Nanobody designs against ribonuclease P protein component 1

An isoleucine on a strand of the target sat at the centre of the modelled site, within reach of all three of the nanobody's binding loops (CDRs). The target was ribonuclease P protein component 1 from a Euryarchaeota archaeon. All structures and outcomes here were predicted by a model, and none was tested experimentally.

Target sequence: MSDIINLPWLSHEISITDSSDPGLIGISGKVINETRRTIEVRTRSSEIIIPKDIVTFTINSEREIVGSSVTQRPEDRIGRRYH

Starting nanobody: QVQLQESGGGLVAAGGSLRLSCAASGNISNILFEGWYRQAPGKERELVASITVGGRINYADSVKGRFTISRDNAKNTVYLAMASLKPEDTAVYYCAAVLFSGRAYIINDVDQIDYWGQGTQVTVSS

Modelled complex:
């Protein structure tokens, strides 16, 4: 249970580090929901729905996550076992 | 192409109730956000209530506690249950939808709405 990819992201800080939509780069806030294809983020000024497959991001300033590699439902991502 | 078909508007006495429906059809598999907006004469169109694909709901402060948005995914229909109606709720009510695309969407940004319904008049008499 050590990899951020296999942990819940809800209520944690997200930061967008790269995107095909350049207006998203540098956006940060709290994760308020997640679906198979999206992350919903509360910033200081707004709530944003972000497609996972157009961003690279961090959770709690941990390692970068390529969003297109995590396009599964949160219940299918959380709790994956290491072998 | 998505089509939004609204129903349920009408004339109602103050304190009364109405239920609006918005049925979505067409290429609806990628709906990201649905909501209800309203526009009174001489006013800008404003958010009333919205629901995201993830199920998060937002209400305008002026309708909290009186209006309830819900979604029936099997029917692709969004409802607005309006109770304790006031004359200031008189407006044309519009259903709105945003589709999933290669961009982010700022929730409640009226300029980012992809599809609008035709509008349904709600008139609350004093």
């Amino acid at each position: 249970m050590s990899d951020i990819i296999n942990l819940p992201w809800l209520s944690h800080e997200i930061s967008i580090t790269d995107s095909s939509d350049p207006g998203l780069i540098g956006i940060s806030g709290k994760v308020i929901n997640e679906t198979r294809r999206t992350i919903e983020v509360r910033t200081r000024s707004s709530e944003i729905i972000i497609p996972k497959d157009i961003v690279t991001f961090t959770i709690n300033s941990e390692r970068e996550i390529v969003g297109s590699s995590v396009t599964q439902r949160p219940e299918d991502r959380i709790g994956r076992r290491y072998h | 192409q998505v089509q939004l078909q609204e129903s349920g508007g009408g004339l109602v006495a103050a304190g009364g109730s109405l239920r609006l429906s918005c049925a979505a059809s067409g290429n609806i598999s990628n709906i990201l956000f649905e909501g209800w907006y309203r526009q009174a004469p001489g006013k800008e169109r404003e958010l009333v209530a919205s629901i995201t694909v993830g199920g998060r709901i937002n209400y305008a402060d002026s309708v909290k506690g009186r209006f309830t948005i819900s979604r029936d995914n099997a029917k692709n229909t969004v409802y607005l249950a309006m109770a304790s109606l006031k004359p200031e709720d008189t407006a044309v009510y519009y259903c709105a939808a945003v589709l999933f695309s290669g961009r982010a969407y700022i929730i409640n940004d009226v300029d980012q709405i992809d599809y609008w319904g035709q509008g349904t008049q709600v008139t609350v008499s004093s």

Numbering ran sequentially along each chain, not by an antibody scheme, and all substitutions were in the nanobody. That central residue, target Ile49, paired backbone to backbone with binder Tyr105 in CDR3, as target Glu47 did with binder Ile107. CDR1 reached target Arg37, while CDR2 faced a polar patch around target Asn33 and Glu40. The starting nanobody served as the first lead.

Design 1. G54R+I107N made predicted binding much weaker. Binder Gly54 in CDR2 had made a backbone hydrogen bond to target Asn33, and Ile107 in CDR3 had rested on target Glu47 and Ile49. The variant could not be placed reliably, so crowding at 54 and lost hydrophobic contact at 107 were only possible causes.

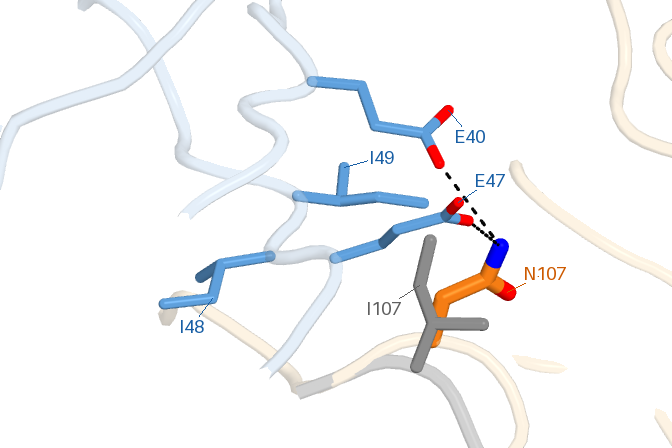
I107N, with the old side chain gray, the new one orange, and target Glu40, Glu47, Ile48 and Ile49 blue. These views use one predicted model apiece and draw its polar contacts as dashes; some don't hold up in repeat predictions, and the text doesn't count them.

Design 2. F100Q+I107M was expected to hurt. Binder Phe100 in CDR3 had covered target Arg37, Thr38 and Pro51, whereas polar glutamine only grazed that area. Methionine kept the contacts at 107 and binder Arg56 gained one with target Glu40, leaving the lost ring as the likelier cause.

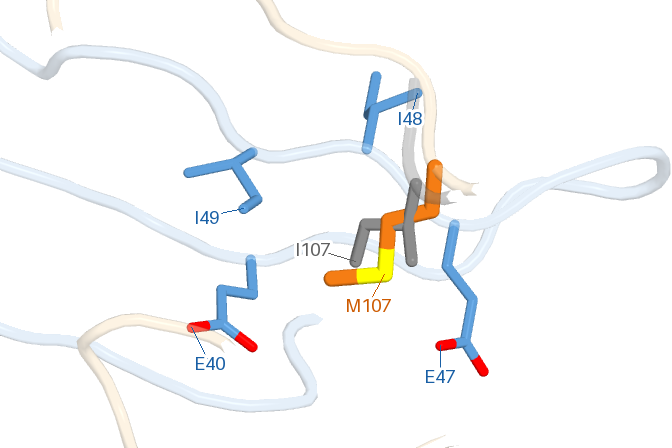
I107M beside target Glu47 and Ile49.

Design 3. With G54N+I106F, the modelled interaction got weaker. Binder Asn54 lay against target Thr35 instead of bonding to target Asn33, and binder Thr52 lost its hold on target Glu40 and Ile49. Phenylalanine at 106 still met target Ile48, suggesting that the trouble lay in CDR2.

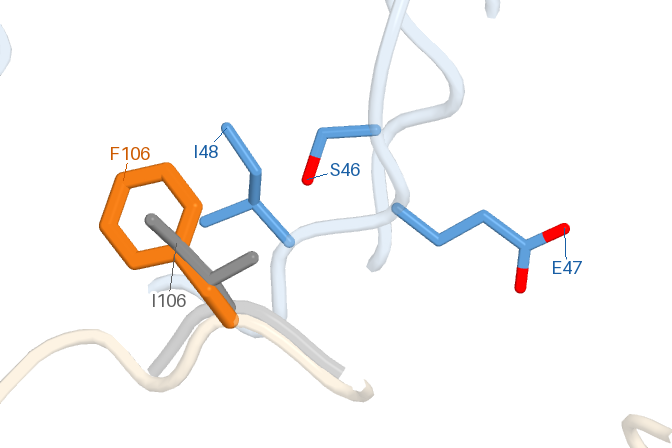
I106F near target Ser46, Glu47 and Ile48.

Design 4. L32F+G54E was far less likely to bind, by the model. Binder Leu32 in CDR1 had touched target Ile49, and binder Gly54 had bonded to target Asn33. Both replacements added bulk, and glutamate may have been repelled by target Glu40, but no dependable arrangement emerged.

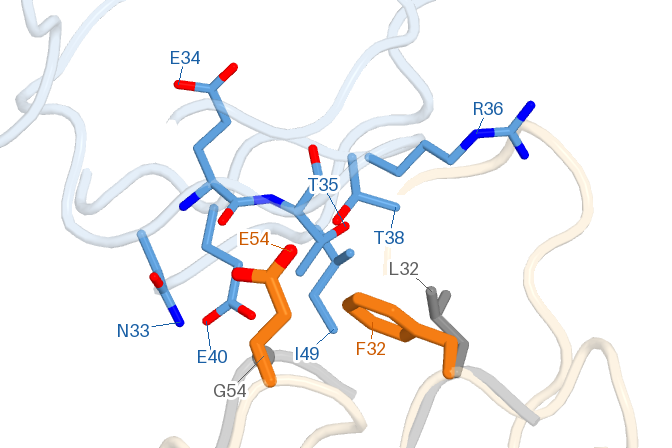
L32F+G54E laid onto the earlier design's pose, near target Asn33, Glu40 and Ile49.

Design 5. Predicted binding was weaker with Y105N+I107M. Both CDR3 positions kept their backbone bonds. Methionine spread onto target Glu40 and Ile48 while binder Thr52 came off target Ile49, so the longer chain may have displaced its neighbour, though losing tyrosine could also have mattered.

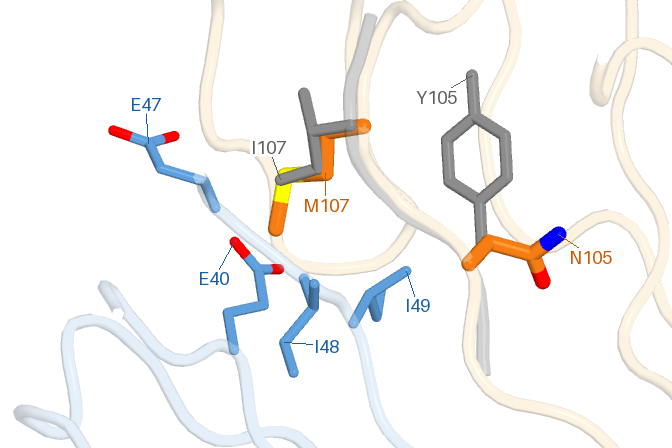
Y105N+I107M with target Glu40, Glu47 and Ile49.

Design 6. L32I+F100L gave stronger predicted binding and became the current lead. Binder Ile32 stayed on target Ile49, and binder Leu100 held target Arg37 and Pro51 but not Thr38. Backbone hydrogen bonds appeared from binder Ser29 to target Arg37 and from binder Ala104 to target Asp21, and binder Ile107 reached target Ile48. The reshaped hydrophobic pair may have let the loops settle closer.

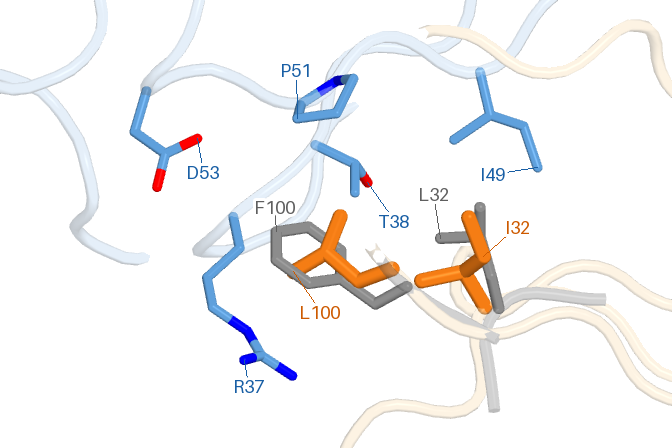
L32I+F100L with target Arg37, Ile49 and Pro51.

Design 7. T52Y+Y105M weakened the modelled interaction. Tyrosine at 52 still touched target Ile49 but lost threonine's hydrogen bond and packing with target Glu40, probably because its hydroxyl sat too far out. Binder Ile32 also left target Ile49. New contacts, binder Met105 against target Ile49 and a salt bridge from binder Arg56 to target Glu40, apparently did not compensate.

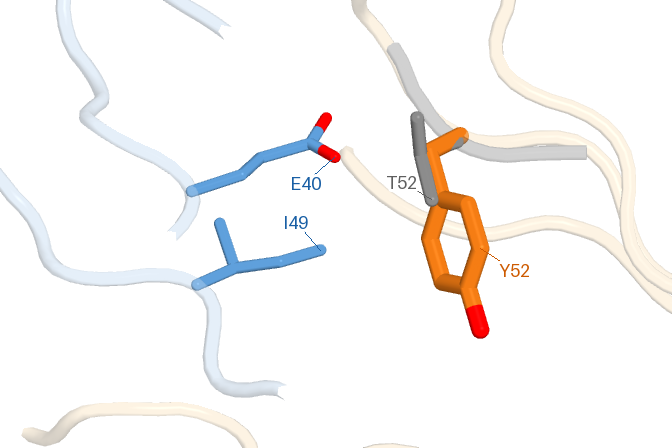
T52Y beside target Glu40 and Ile49.

Design 8. R56Y+G102D was expected to help, and both substitutions were carried forward. Binder Arg56 in CDR2 had formed a salt bridge with target Glu47 but sat near the like charge of target Arg42. Tyrosine hydrogen-bonded to that arginine and lay against target Ile32 and Glu47. Relief of repulsion was plausible, but binder Asp102, though only skimming the target, could have contributed.

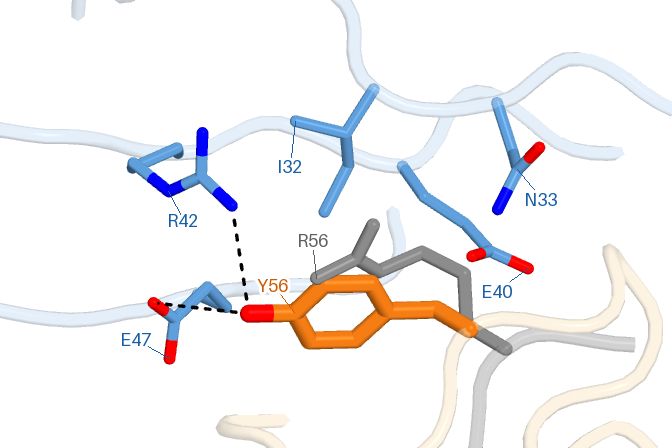
R56Y among target Ile32, Arg42 and Glu47.

Design 9. Y56R+Q112L left predicted binding about the same, and the current lead stood. Arginine regained both its salt bridge to target Glu47 and its closeness to target Arg42, while binder position 112 made no lasting contact either way. This cautioned against crediting tyrosine alone for design 8.

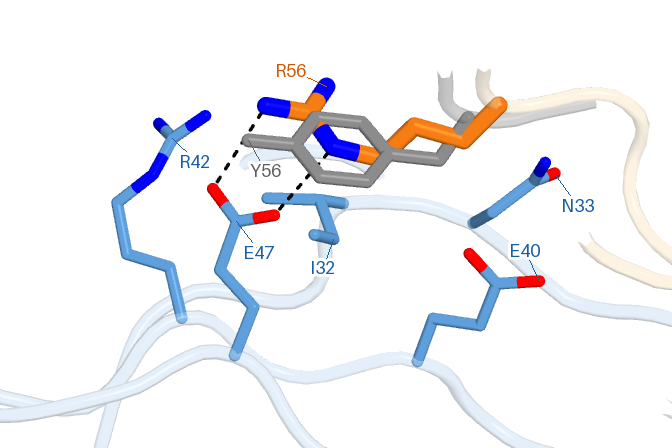
Y56R among target Ile32, Arg42 and Glu47.

Design 10. G54S+Y105R was about as likely to bind as the current lead, by the model, and was not kept. Binder Gly54 by now made backbone hydrogen bonds to target Asn33 and Glu40, and small, polar serine bonded to both as well. Arginine at 105 preserved the backbone pairing with target Ile49, which required no particular side chain.

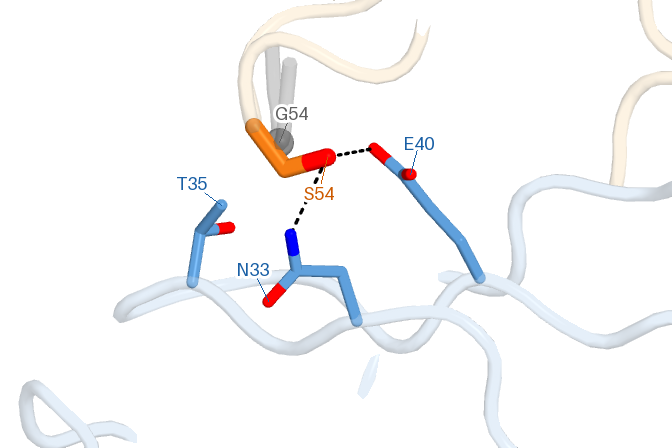
G54S near target Asn33, Thr35 and Glu40.

Design 11. The modelled interaction got much weaker with G54L+S101R. No trustworthy complex was obtained. Binder Ser101 had only brushed target Pro51, so leucine crowding the close approach of CDR2 to target Asn33 and Glu40 seemed the better explanation.

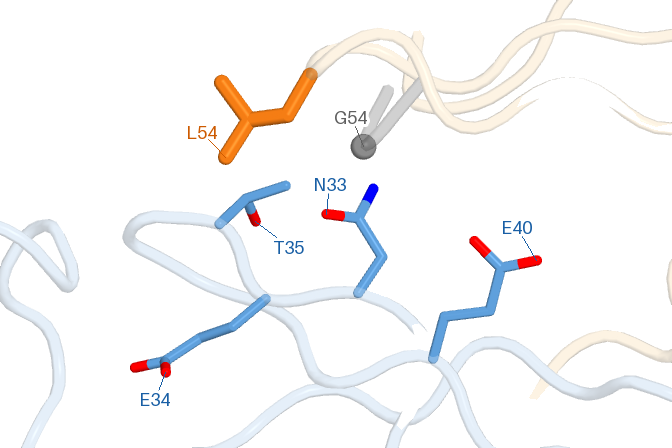
G54L near target Asn33, Thr35 and Glu40.

Design 12. Y56F+L100G was expected to hurt badly. Phenylalanine kept the ring contacts at 56 but had no hydroxyl for target Arg42. Glycine at 100 gave up target Arg37 and Pro51, and binder Ser29 and Asn30 both lost their hydrogen bonds to target Arg37. The leucine may therefore have steadied that arginine for CDR1.

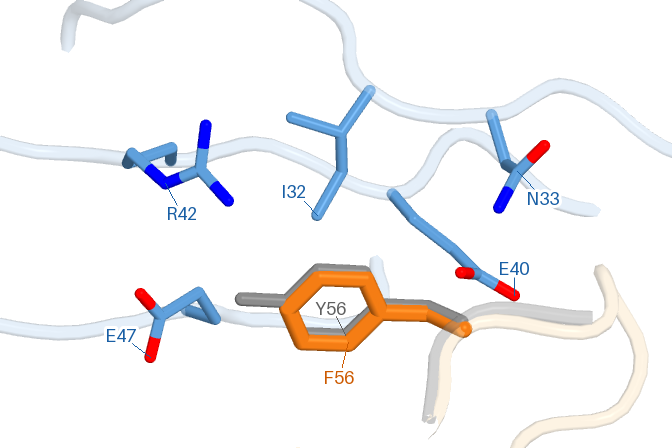
Y56F among target Ile32, Arg42 and Glu47.

Design 13. G54V+R103S left predicted binding far weaker. The model found no convincing placement. Binder Arg103 had been peripheral, near target Asp21, Pro51 and Ile54, so suspicion fell on branched valine, which tolerates fewer backbone conformations than glycine and could have disrupted the bonds to target Asn33 and Glu40.

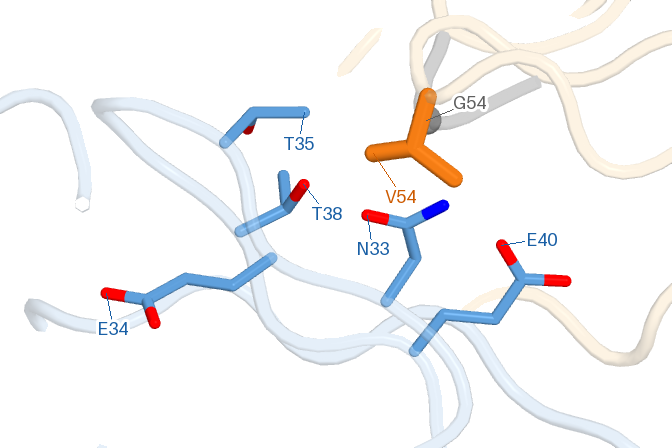
G54V near target Asn33, Thr35 and Glu40.

Design 14. Y56I+R103Y was expected to make little difference and was not adopted. Isoleucine at 56 exchanged tyrosine's contacts for one with target Asn33, while binder Tyr103 settled against target Asp21. Either the changes offset each other or neither position was demanding.

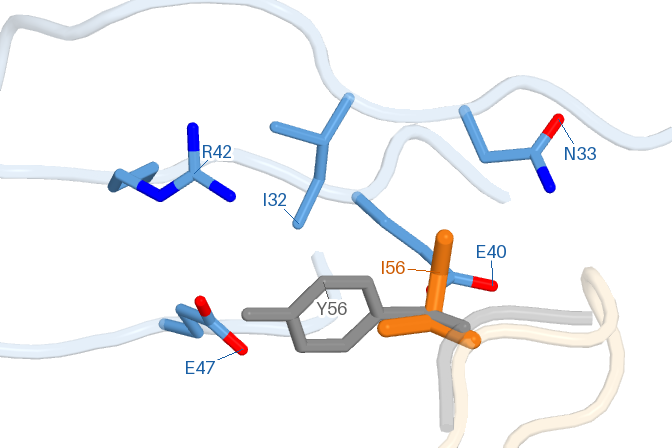
Y56I with target Ile32, Asn33 and Arg42.

Design 15. F33Y+I107V was more likely to bind, by the model, and became the current lead. Valine kept the backbone bond to target Glu47 and the packing along target Glu47, Ile48 and Ile49. Binder residue 33 in CDR1 remained at the fringe of target Ile49. The contacts did not explain the gain.

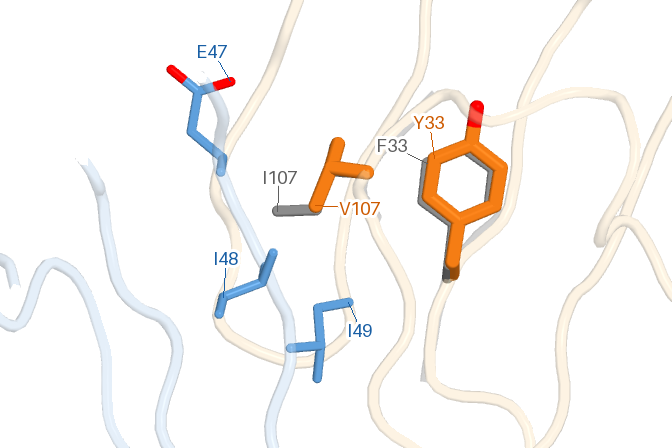
F33Y+I107V beside target Glu47, Ile48 and Ile49.

Design 16. S29A+G54Y greatly weakened the modelled interaction. The nanobody's position became uncertain. Binder Ser29 had made a backbone bond to target Arg37, which alanine could in principle retain, so a large ring beside target Asn33 and Glu40 was the more probable obstacle.

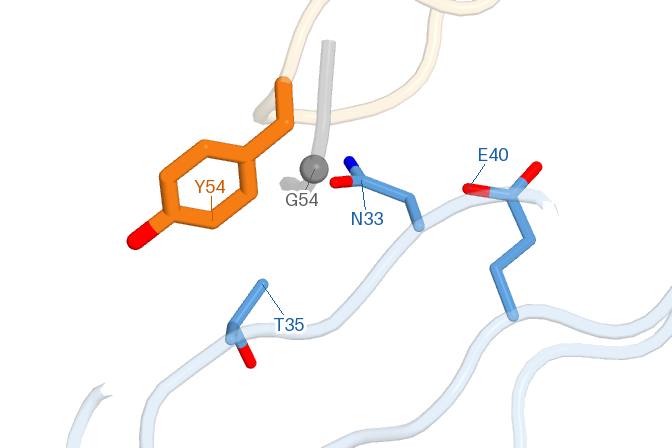
G54Y near target Asn33, Thr35 and Glu40.

Design 17. Predicted binding was much weaker with V53L+G54R. Leucine at 53 rested on target Thr35 as valine had. Binder Arg54 touched target Asn33 and bonded to the backbone of target Glu34, but glycine's backbone bonds to target Asn33 and Glu40 were gone. A long side chain apparently could not replace that close fit.

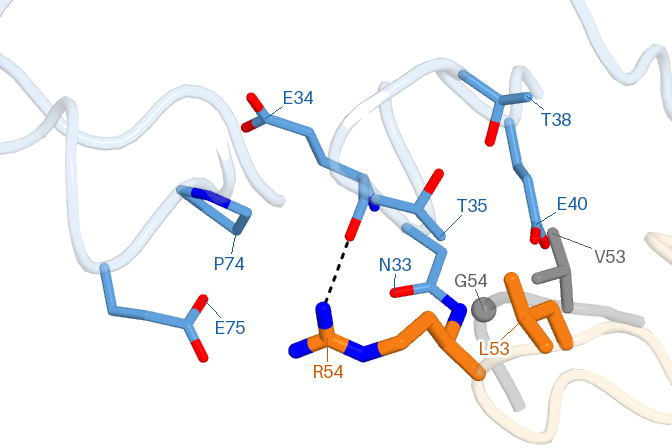
V53L+G54R with target Asn33, Glu34, Thr35 and Glu40.

Design 18. Y105M+V107R was expected to hurt. Both backbone pairings survived, and binder Met105 and Tyr33 gained packing against target Ile49. Binder Arg107 formed a salt bridge with target Glu47 but left target Ile48 and Ile49, suggesting that hydrophobic contact was worth more here than a charge pair.

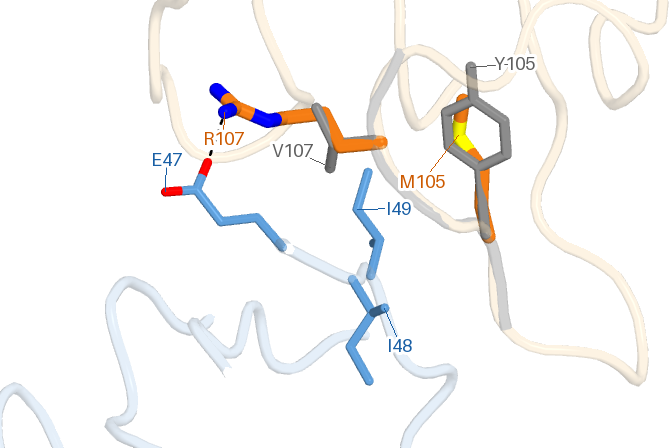
Y105M+V107R beside target Glu47, Ile48 and Ile49.

Design 15 was the best overall, carrying L32I+F33Y+R56Y+F100L+G102D+I107V. Its predicted binding was far stronger than the starting nanobody's, and its interface was modelled with confidence.

Final nanobody: QVQLQESGGGLVAAGGSLRLSCAASGNISNIIYEGWYRQAPGKERELVASITVGGYINYADSVKGRFTISRDNAKNTVYLAMASLKPEDTAVYYCAAVLLSDRAYIVNDVDQIDYWGQGTQVTVSS

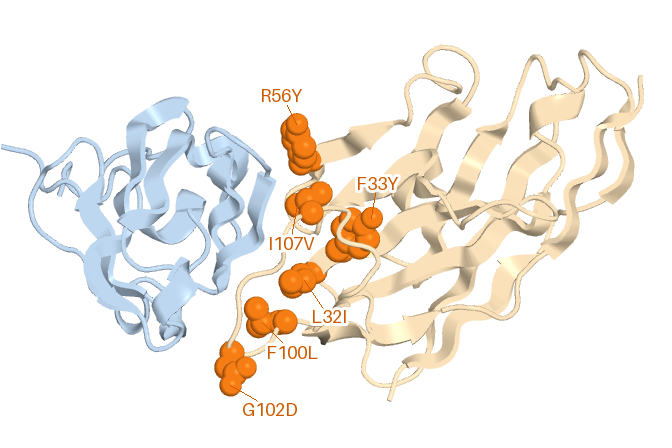
The whole final complex, with the target pale blue, the binder pale orange and the side chains that differ from the start as orange spheres.

The predictions favoured a CDR3 whose backbone at 105 and 107 paired with target Ile49 and Glu47, supported by binder Ala104 on target Leu24 and Ile50 and binder Ile106 on target Ile48. They also favoured aliphatic binder side chains: valine at 107 and isoleucine at 32 against target Ile49, and leucine at 100 against target Pro51 and Arg37, with binder Ser29 and Asn30 bonding to that arginine. In CDR2 they preferred threonine at 52 and glycine at 54, with serine tolerated at 54, preserving hydrogen bonds to target Asn33 and Glu40. Binder position 56 was more permissive, and its tyrosine ended up hydrogen-bonded to target Glu47 rather than Arg42.

Because substitutions came in pairs, each single-position preference remained an inference. The most consistent warning from the predictions was against anything larger than serine at binder position 54. They also disfavoured designs with a bulky ring at 52, glutamine or glycine at 100, or a long or polar side chain at 107.